Client: The target is a TlpA family protein disulfide reductase from Actinomycetes: MTSIDGQQISLPAAGKPTAVFFFSVGCGECVGGVRSLGEAAASAEDNGTDAQFLAVDMDPREPKETIEGFMEYVEAEHVPAAIDEGAVLSQRFDVAALSTLIIVDADGKVTFRATDPAADTIVAELEKAGA

The starting nanobody, numbered sequentially along its chain, is: DVQLQESGGGSVQAGGSLTLSCTASGLTGSIILRGWYRQAPGKERELIATIFASGKIYYKDSVQGRFIITRDNTGDNTKSTVTLQMNRLKPEDTAVYYCNTADGGSKGYTWGQGTRVTVSS

The predicted pose of the binder on its target:
Amino acid sequence: MTSIDGQQISLPAAGKPTAVFFFSVGCGECVGGVRSLGEAAASAEDNGTDAQFLAVDMDPREPKETIEGFMEYVEAEHVPAAIDEGAVLSQRFDVAALSTLIIVDADGKVTFRATDPAADTIVAELEKAGA
Amino acid sequence: DVQLQESGGGSVQAGGSLTLSCTASGLTGSIILRGWYRQAPGKERELIATIFASGKIYYKDSVQGRFIITRDNTGDNTKSTVTLQMNRLKPEDTAVYYCNTADGGSKGYTWGQGTRVTVSS
Repeated sequence: MTSIDGQQISLPAAGKPTAVFFFSVGCGECVGGVRSLGEAAASAEDNGTDAQFLAVDMDPREPKETIEGFMEYVEAEHVPAAIDEGAVLSQRFDVAALSTLIIVDADGKVTFRATDPAADTIVAELEKAGA
Repeated sequence: DVQLQESGGGSVQAGGSLTLSCTASGLTGSIILRGWYRQAPGKERELIATIFASGKIYYKDSVQGRFIITRDNTGDNTKSTVTLQMNRLKPEDTAVYYCNTADGGSKGYTWGQGTRVTVSS
């Protein structure tokens, strides 16, 4: 799949787990969760934790520029964002609600699912999933 | 309850200017963004400008350099006004203009009722 800025993203990622957060820009309640995802990604990089991170916009009508501004606002620009066109990812992983974080291991299995988990929980669950 | 009220629409000749205003009331403090969209007859609504709480601004290419979005948050967290200064207007700018906002307490965008802009040749 391809992020909004043209980065190629494999899900599952080869040899490592992925934390995926489902949001929309219009969802004010999603701010904390995307911020936590960004913090988890920064922590993983600092600690050498081998994991992939992805923010998925569930509203395909939101323009790329609006998503970019949101990611800047929540200080998560280092996390790739993608649009869930046709609800493909949401259907594949059985995600029905905004503010949902899942962790997908290297085999494509969902090993964790929660609403708005904190950054330290995300990192801990990624480590459990093989990071 | 966040409510948005647009004003400033009207008719103008090509090359003219208009200023649209959007006043938000009922704010709970955590504004993420304020935006302007437009919808020409028979077309889909399109984003033309956004200002985020950080101050970051995005413009659609077709309006960049002609339209200026500004935000006035002076003095009162319960009210916020966003303006769209539209310069060098073209007939292609004819549309209903809508403002919107996303705030930290909401599950979706709040939209205004729209204000009509007509640009004649």

Consultant: Every structure and binding outcome here is a prediction from a modelled interface, not a measurement.

Client: What happens with K to T at position 56 of the binder?

Consultant: K56, in CDR2, forms a salt bridge with the target's E72. The mutation is predicted to be strongly deleterious, and the variant has no reliable placement on the target. A short, neutral threonine probably cannot replace that charge pairing.

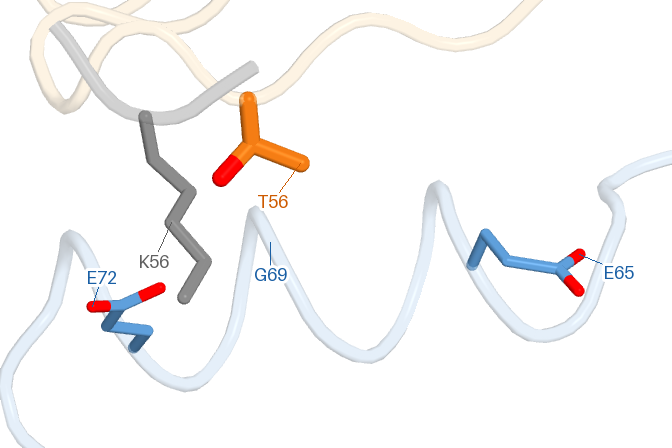
K to T at position 56 near target E65, G69 and E72, with the old side chain gray, the new one orange and target residues blue. Dashes in these pictures mark polar contacts in a single prediction; the text follows the consensus of the predictions, so the two can differ.

Client: What about S to P at position 30, K to R at position 56 and Y to H at position 58?

Consultant: S30, in CDR1, has no steady contact. In CDR2, K56 pairs with target E72 and Y58 rests against target E65. Computed binding goes up, making this variant the incumbent. R56 bridges to both E68 and E72 and lies along G69, H58 stays against E65, and P30 grazes Y73, while binder F52 loses contact with F70. Arginine's broad charged group plausibly suits this acidic helix, though no mutation is isolated.

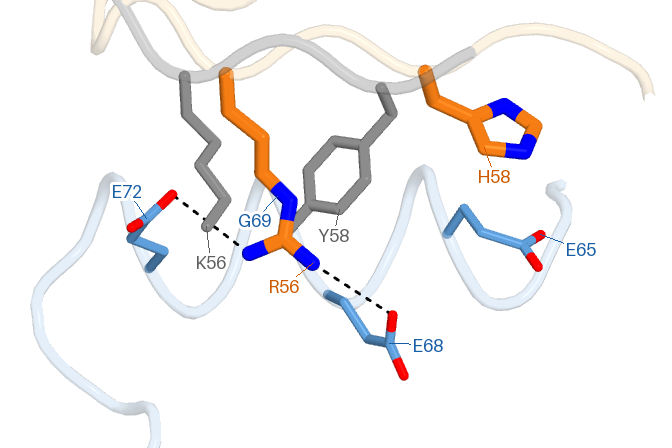
K to R at position 56 and Y to H at position 58, with target E65, E68, G69 and E72.

Client: And R to K at position 56, K to L at position 107 and Y to H at position 109?

Consultant: R56 engages target E68, G69 and E72. In CDR3, K107 pairs with target E29, while Y109 lies against G26 and hydrogen-bonds to E62. The result is a large predicted loss. K56 reaches only E72 and L107 gives up the salt bridge, though H109 keeps the tyrosine's partners. Weaker charge pairing may contribute, but the effects cannot be separated.

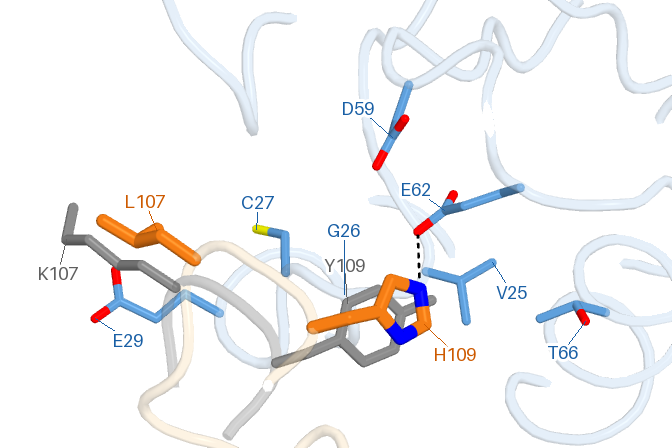
Y to H at position 109 and K to L at position 107, with target G26, E29 and E62.

Client: How about I to W at position 32, G to T at position 104 and K to V at position 107?

Consultant: I32, in CDR1, nestles against target V31, F70 and Y73. G104, in CDR3, skims G28 and E29, and K107 pairs with E29. This variant is expected to be a weaker binder. W32 trades V31 for V25, T104 meets V31, and V107 touches E29 without a salt bridge. Binder S106 also loses its backbone bond to E29. The bulky tryptophan may shift the fit, but any of the mutations could be responsible.

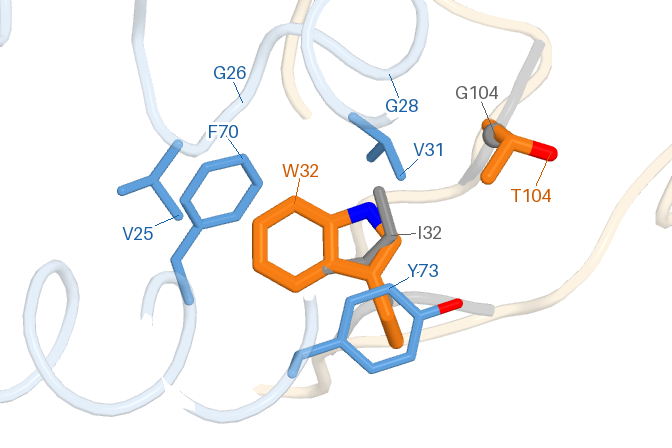
I to W at position 32 and G to T at position 104, with target V25, V31, F70 and Y73.

Client: What does I to K at position 32 do?

Consultant: I32 occupies the hydrophobic patch of target V31, F70 and Y73. Computed binding goes down sharply, and no dependable pose emerges. Burying a charge among those side chains is probably costly.

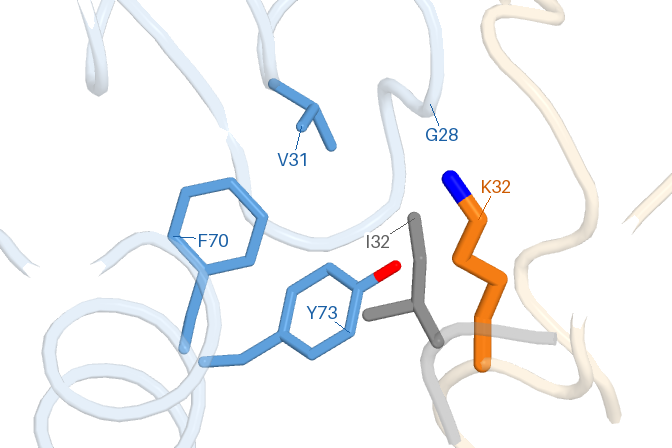
I to K at position 32, overlaid on the earlier pose, with target V31, F70 and Y73.

Client: Consider K to R at position 107, G to V at position 108 and Y to R at position 109.

Consultant: K107 pairs with target E29, G108 makes a backbone hydrogen bond with G26, and Y109 contacts G26 and E62. Together the mutations are expected to reduce affinity greatly, leaving the binding geometry uncertain. Valine may distort the backbone, or the aromatic ring may be missed.

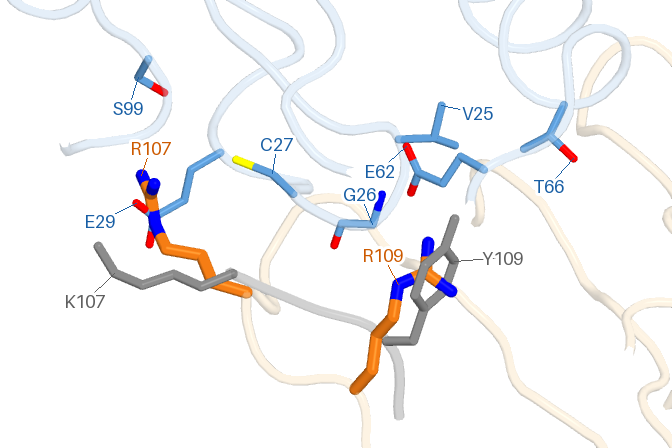
Y to R at position 109 and K to R at position 107, overlaid on the earlier pose, with target G26, E29 and E62.

Client: What about L to K at position 33?

Consultant: L33, in CDR1, only brushes target V25 and T66. The mutation is predicted to be neutral, so the incumbent stays. K33 sits more firmly against both, and binder I32 and F52 pick up G28 and F70. The cost of placing a charge there may offset the closer fit.

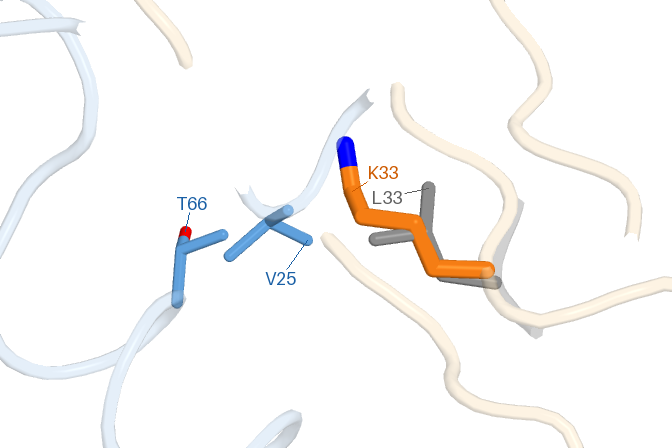
L to K at position 33, with target V25 and T66.

Client: And Y to N at position 109?

Consultant: Y109 lies against target G26 and hydrogen-bonds to E62. A large loss is predicted, with no trustworthy pose. Asparagine can form hydrogen bonds, but it probably lacks the reach and flat surface needed here.

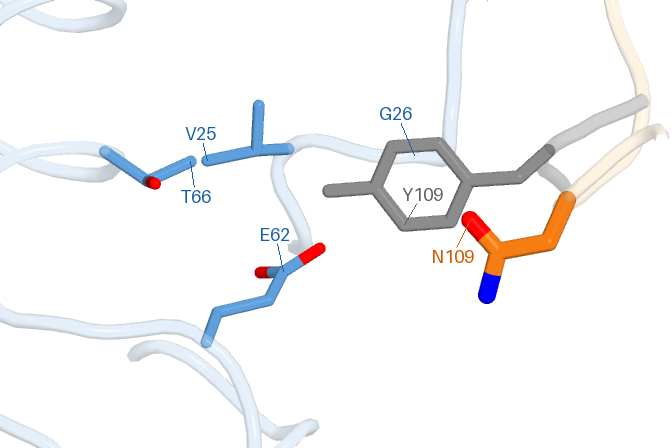
Y to N at position 109, overlaid on the earlier pose, with target V25, G26 and E62.

Client: How does G to R at position 104 fare?

Consultant: G104 makes only glancing contact with target G28 and E29. The variant is expected to be a much weaker binder and has no well-defined placement. The target's R35 is nearby, so repulsion between the arginines is a plausible cause.

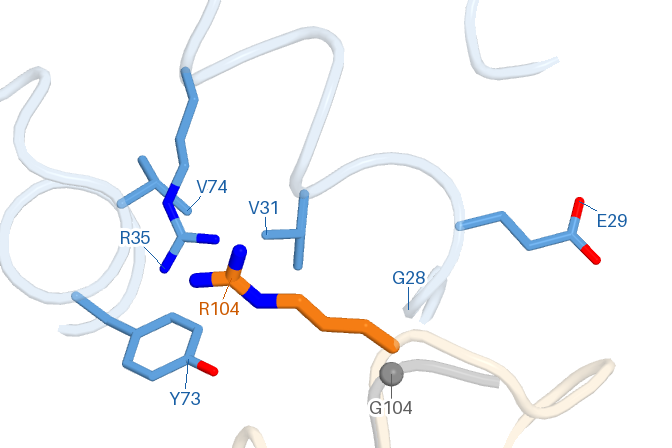
G to R at position 104, overlaid on the earlier pose, with target V31, R35 and Y73.

Client: What about K to Y at position 107?

Consultant: K107 forms a salt bridge with target E29. Computed binding is essentially unchanged, and the mutation is not kept. Y107 spreads across C27, E29 and L98, so its added surface may compensate for the lost charge pair.

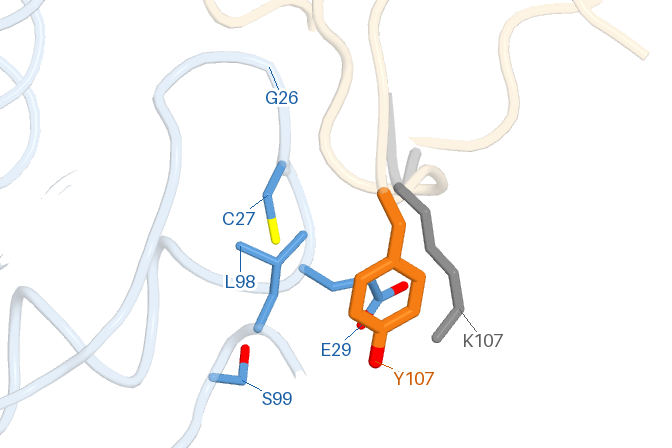
K to Y at position 107, with target C27, E29 and L98.

Client: And S to Y at position 106?

Consultant: S106, in CDR3, makes backbone hydrogen bonds with target G28 and E29. The mutation is predicted to be highly deleterious, and the complex cannot be modelled with confidence. A large ring may prevent the backbones from approaching closely.

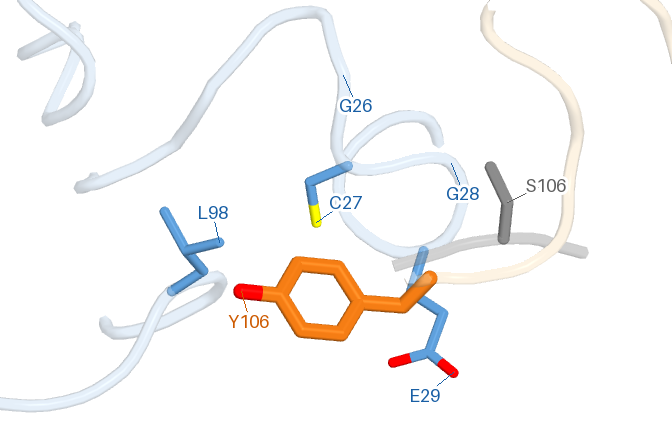
S to Y at position 106, with target C27, G28, E29 and L98.

Client: What does G to M at position 104 do?

Consultant: G104 sits at the fringe of target G28 and E29. Neither gain nor loss is predicted, and the incumbent stands. M104 reaches V31, while binder F52 and Y109 add contacts with F70 and V25. There seems to be room for a long side chain, but hydrophobic contact alone earns little.

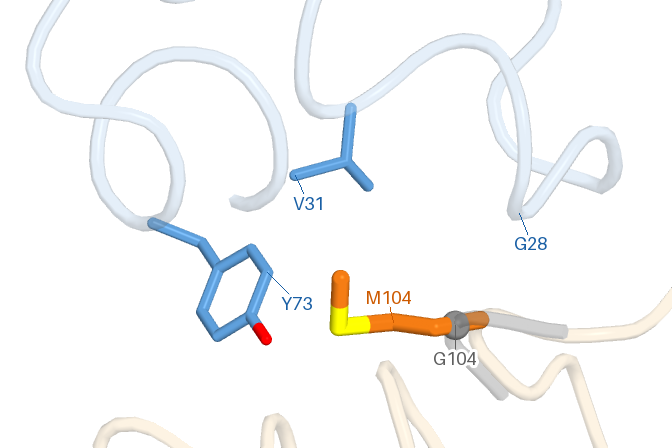
G to M at position 104, with target G28, V31 and Y73.

Client: How about H to Y at position 58 with S to D at position 106?

Consultant: H58 rests against target E65, and S106 bonds to the backbone of G28 and E29. Computed binding goes down steeply, without a credible pose. The starting design accommodates Y58, so suspicion falls on placing aspartate near the acidic E29, although that mutation is not tested alone.

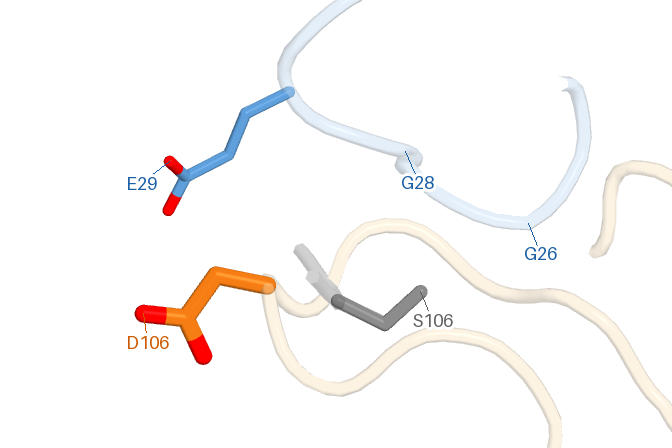
S to D at position 106, with target G26, G28 and E29.

Client: And G to E at position 104?

Consultant: G104 has just its faint contact with target G28 and E29. This mutation is expected to enhance affinity greatly, and the variant becomes the incumbent. E104 forms a salt bridge with R35, hydrogen-bonds to Y73 and lies against V31. Binder S54 gains a hydrogen bond to E72, while S106 loses its bond to E29. Complementing R35 would explain why glutamate is favored, methionine neutral and arginine disfavored.

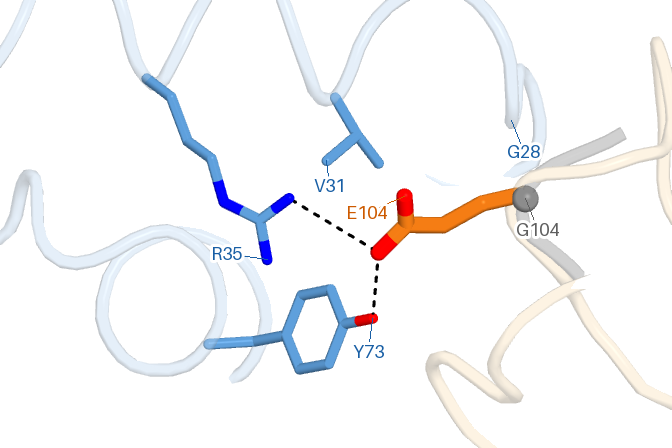
G to E at position 104, with target V31, R35 and Y73.

Client: What about S to A at position 106?

Consultant: S106 now bonds through its backbone to target G28. The mutation is predicted to be neutral and is not carried forward. A106 keeps that bond, suggesting that the hydroxyl is dispensable if the residue stays small and uncharged.

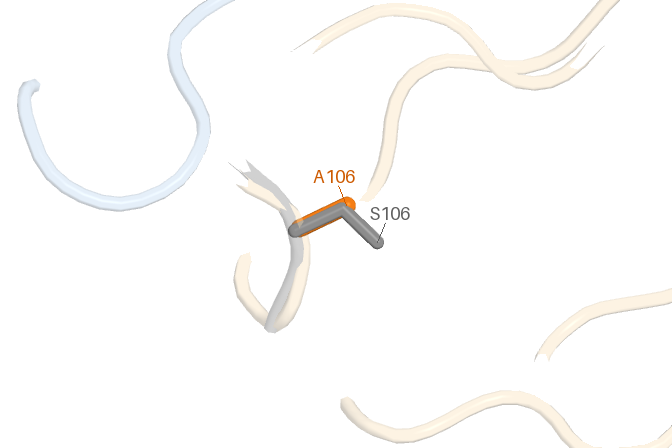
S to A at position 106, with no target residue close enough to be drawn.

Client: How does S to T at position 54 fare?

Consultant: S54, in CDR2, hydrogen-bonds to target E72. There is a predicted gain, so this becomes the incumbent. T54 preserves the bond and also presses against E72 and Y73. The extra methyl group probably fills space without sacrificing the hydroxyl.

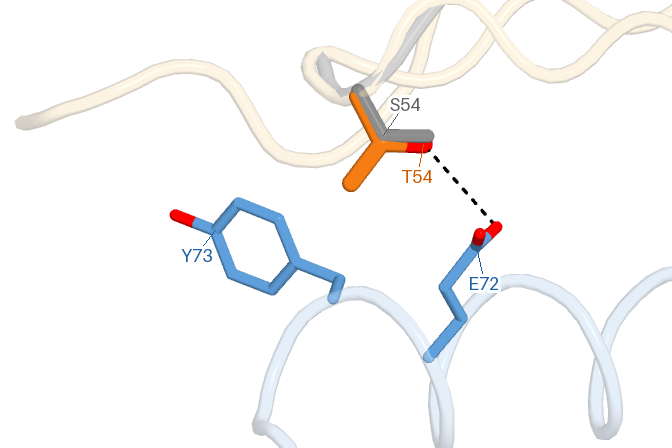
S to T at position 54, with target E72 and Y73.

Client: And Y to T at position 109?

Consultant: Y109 still covers target G26 and bonds to E62. The variant is expected to be a far weaker binder. T109 scarcely reaches G26 and misses E62. Binder G108 loses its bond to G26 and T54 loses E72, although S106 regains E29. The tyrosine seems to steady the wider interface.

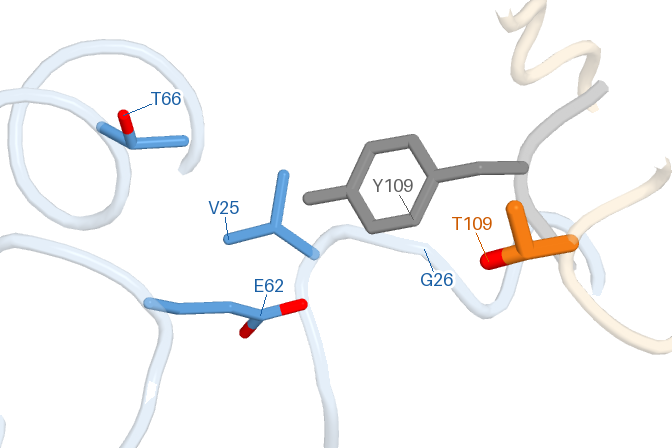
Y to T at position 109, with target V25, G26 and E62.

Client: What about A to G at position 53 with D to V at position 103?

Consultant: A53, in CDR2, leans on target Y73, and D103, in CDR3, grazes G28. The pair is predicted to be beneficial and is kept. Both new residues touch the target only lightly, so their own contacts do not explain the result. Binder G105 and S106 gain backbone bonds to G28 and E29, hinting at a better seated loop, but neither mutation can be credited alone.

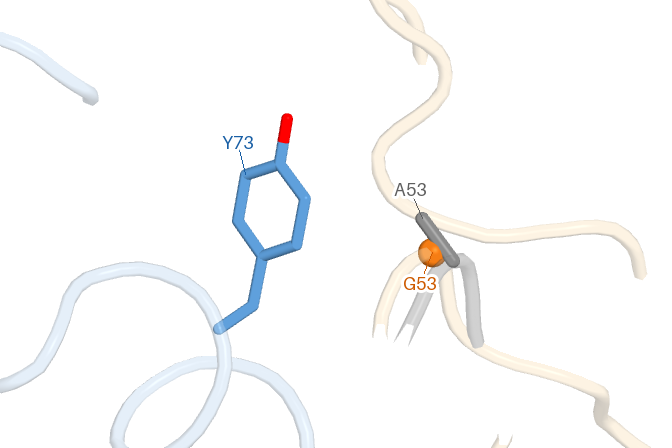
A to G at position 53, with target Y73.

Client: Which design is best overall?

Consultant: That one, which has a confidently modelled interface and is expected to bind far more strongly than the start. It carries P30, G53, T54, R56, H58, V103 and E104: DVQLQESGGGSVQAGGSLTLSCTASGLTGPIILRGWYRQAPGKERELIATIFGTGRIHYKDSVQGRFIITRDNTGDNTKSTVTLQMNRLKPEDTAVYYCNTAVEGSKGYTWGQGTRVTVSS

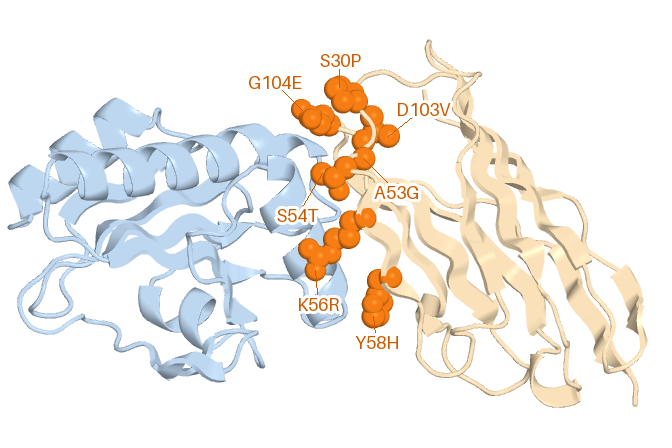
The final complex, with the target pale blue, the binder pale orange and side chains that differ from the start as orange spheres.

Client: So what does this target want from a binder?

Consultant: The predictions favor matching charges around a hydrophobic contact. Binder I32 covers target V31, F70 and Y73. Position 56 wants a long, positive side chain, with arginine reaching target E68 and E72, while position 104 wants glutamate facing R35 and Y73. Threonine at 54 offers both a hydrogen bond and close contact with E72. Binder L47, F52 and H58 add contacts along target P63 to G69.

In CDR3, the predictions favor G105, a small uncharged residue at 106 and G108, whose backbones bond to target G26, G28 and E29. Tyrosine at 109 spans G26 and E62, while 107 accepts lysine or tyrosine. Avoid lysine at 32, a short neutral residue at 56, positive charge at 104, bulk and probably negative charge at 106, and small replacements for Y109.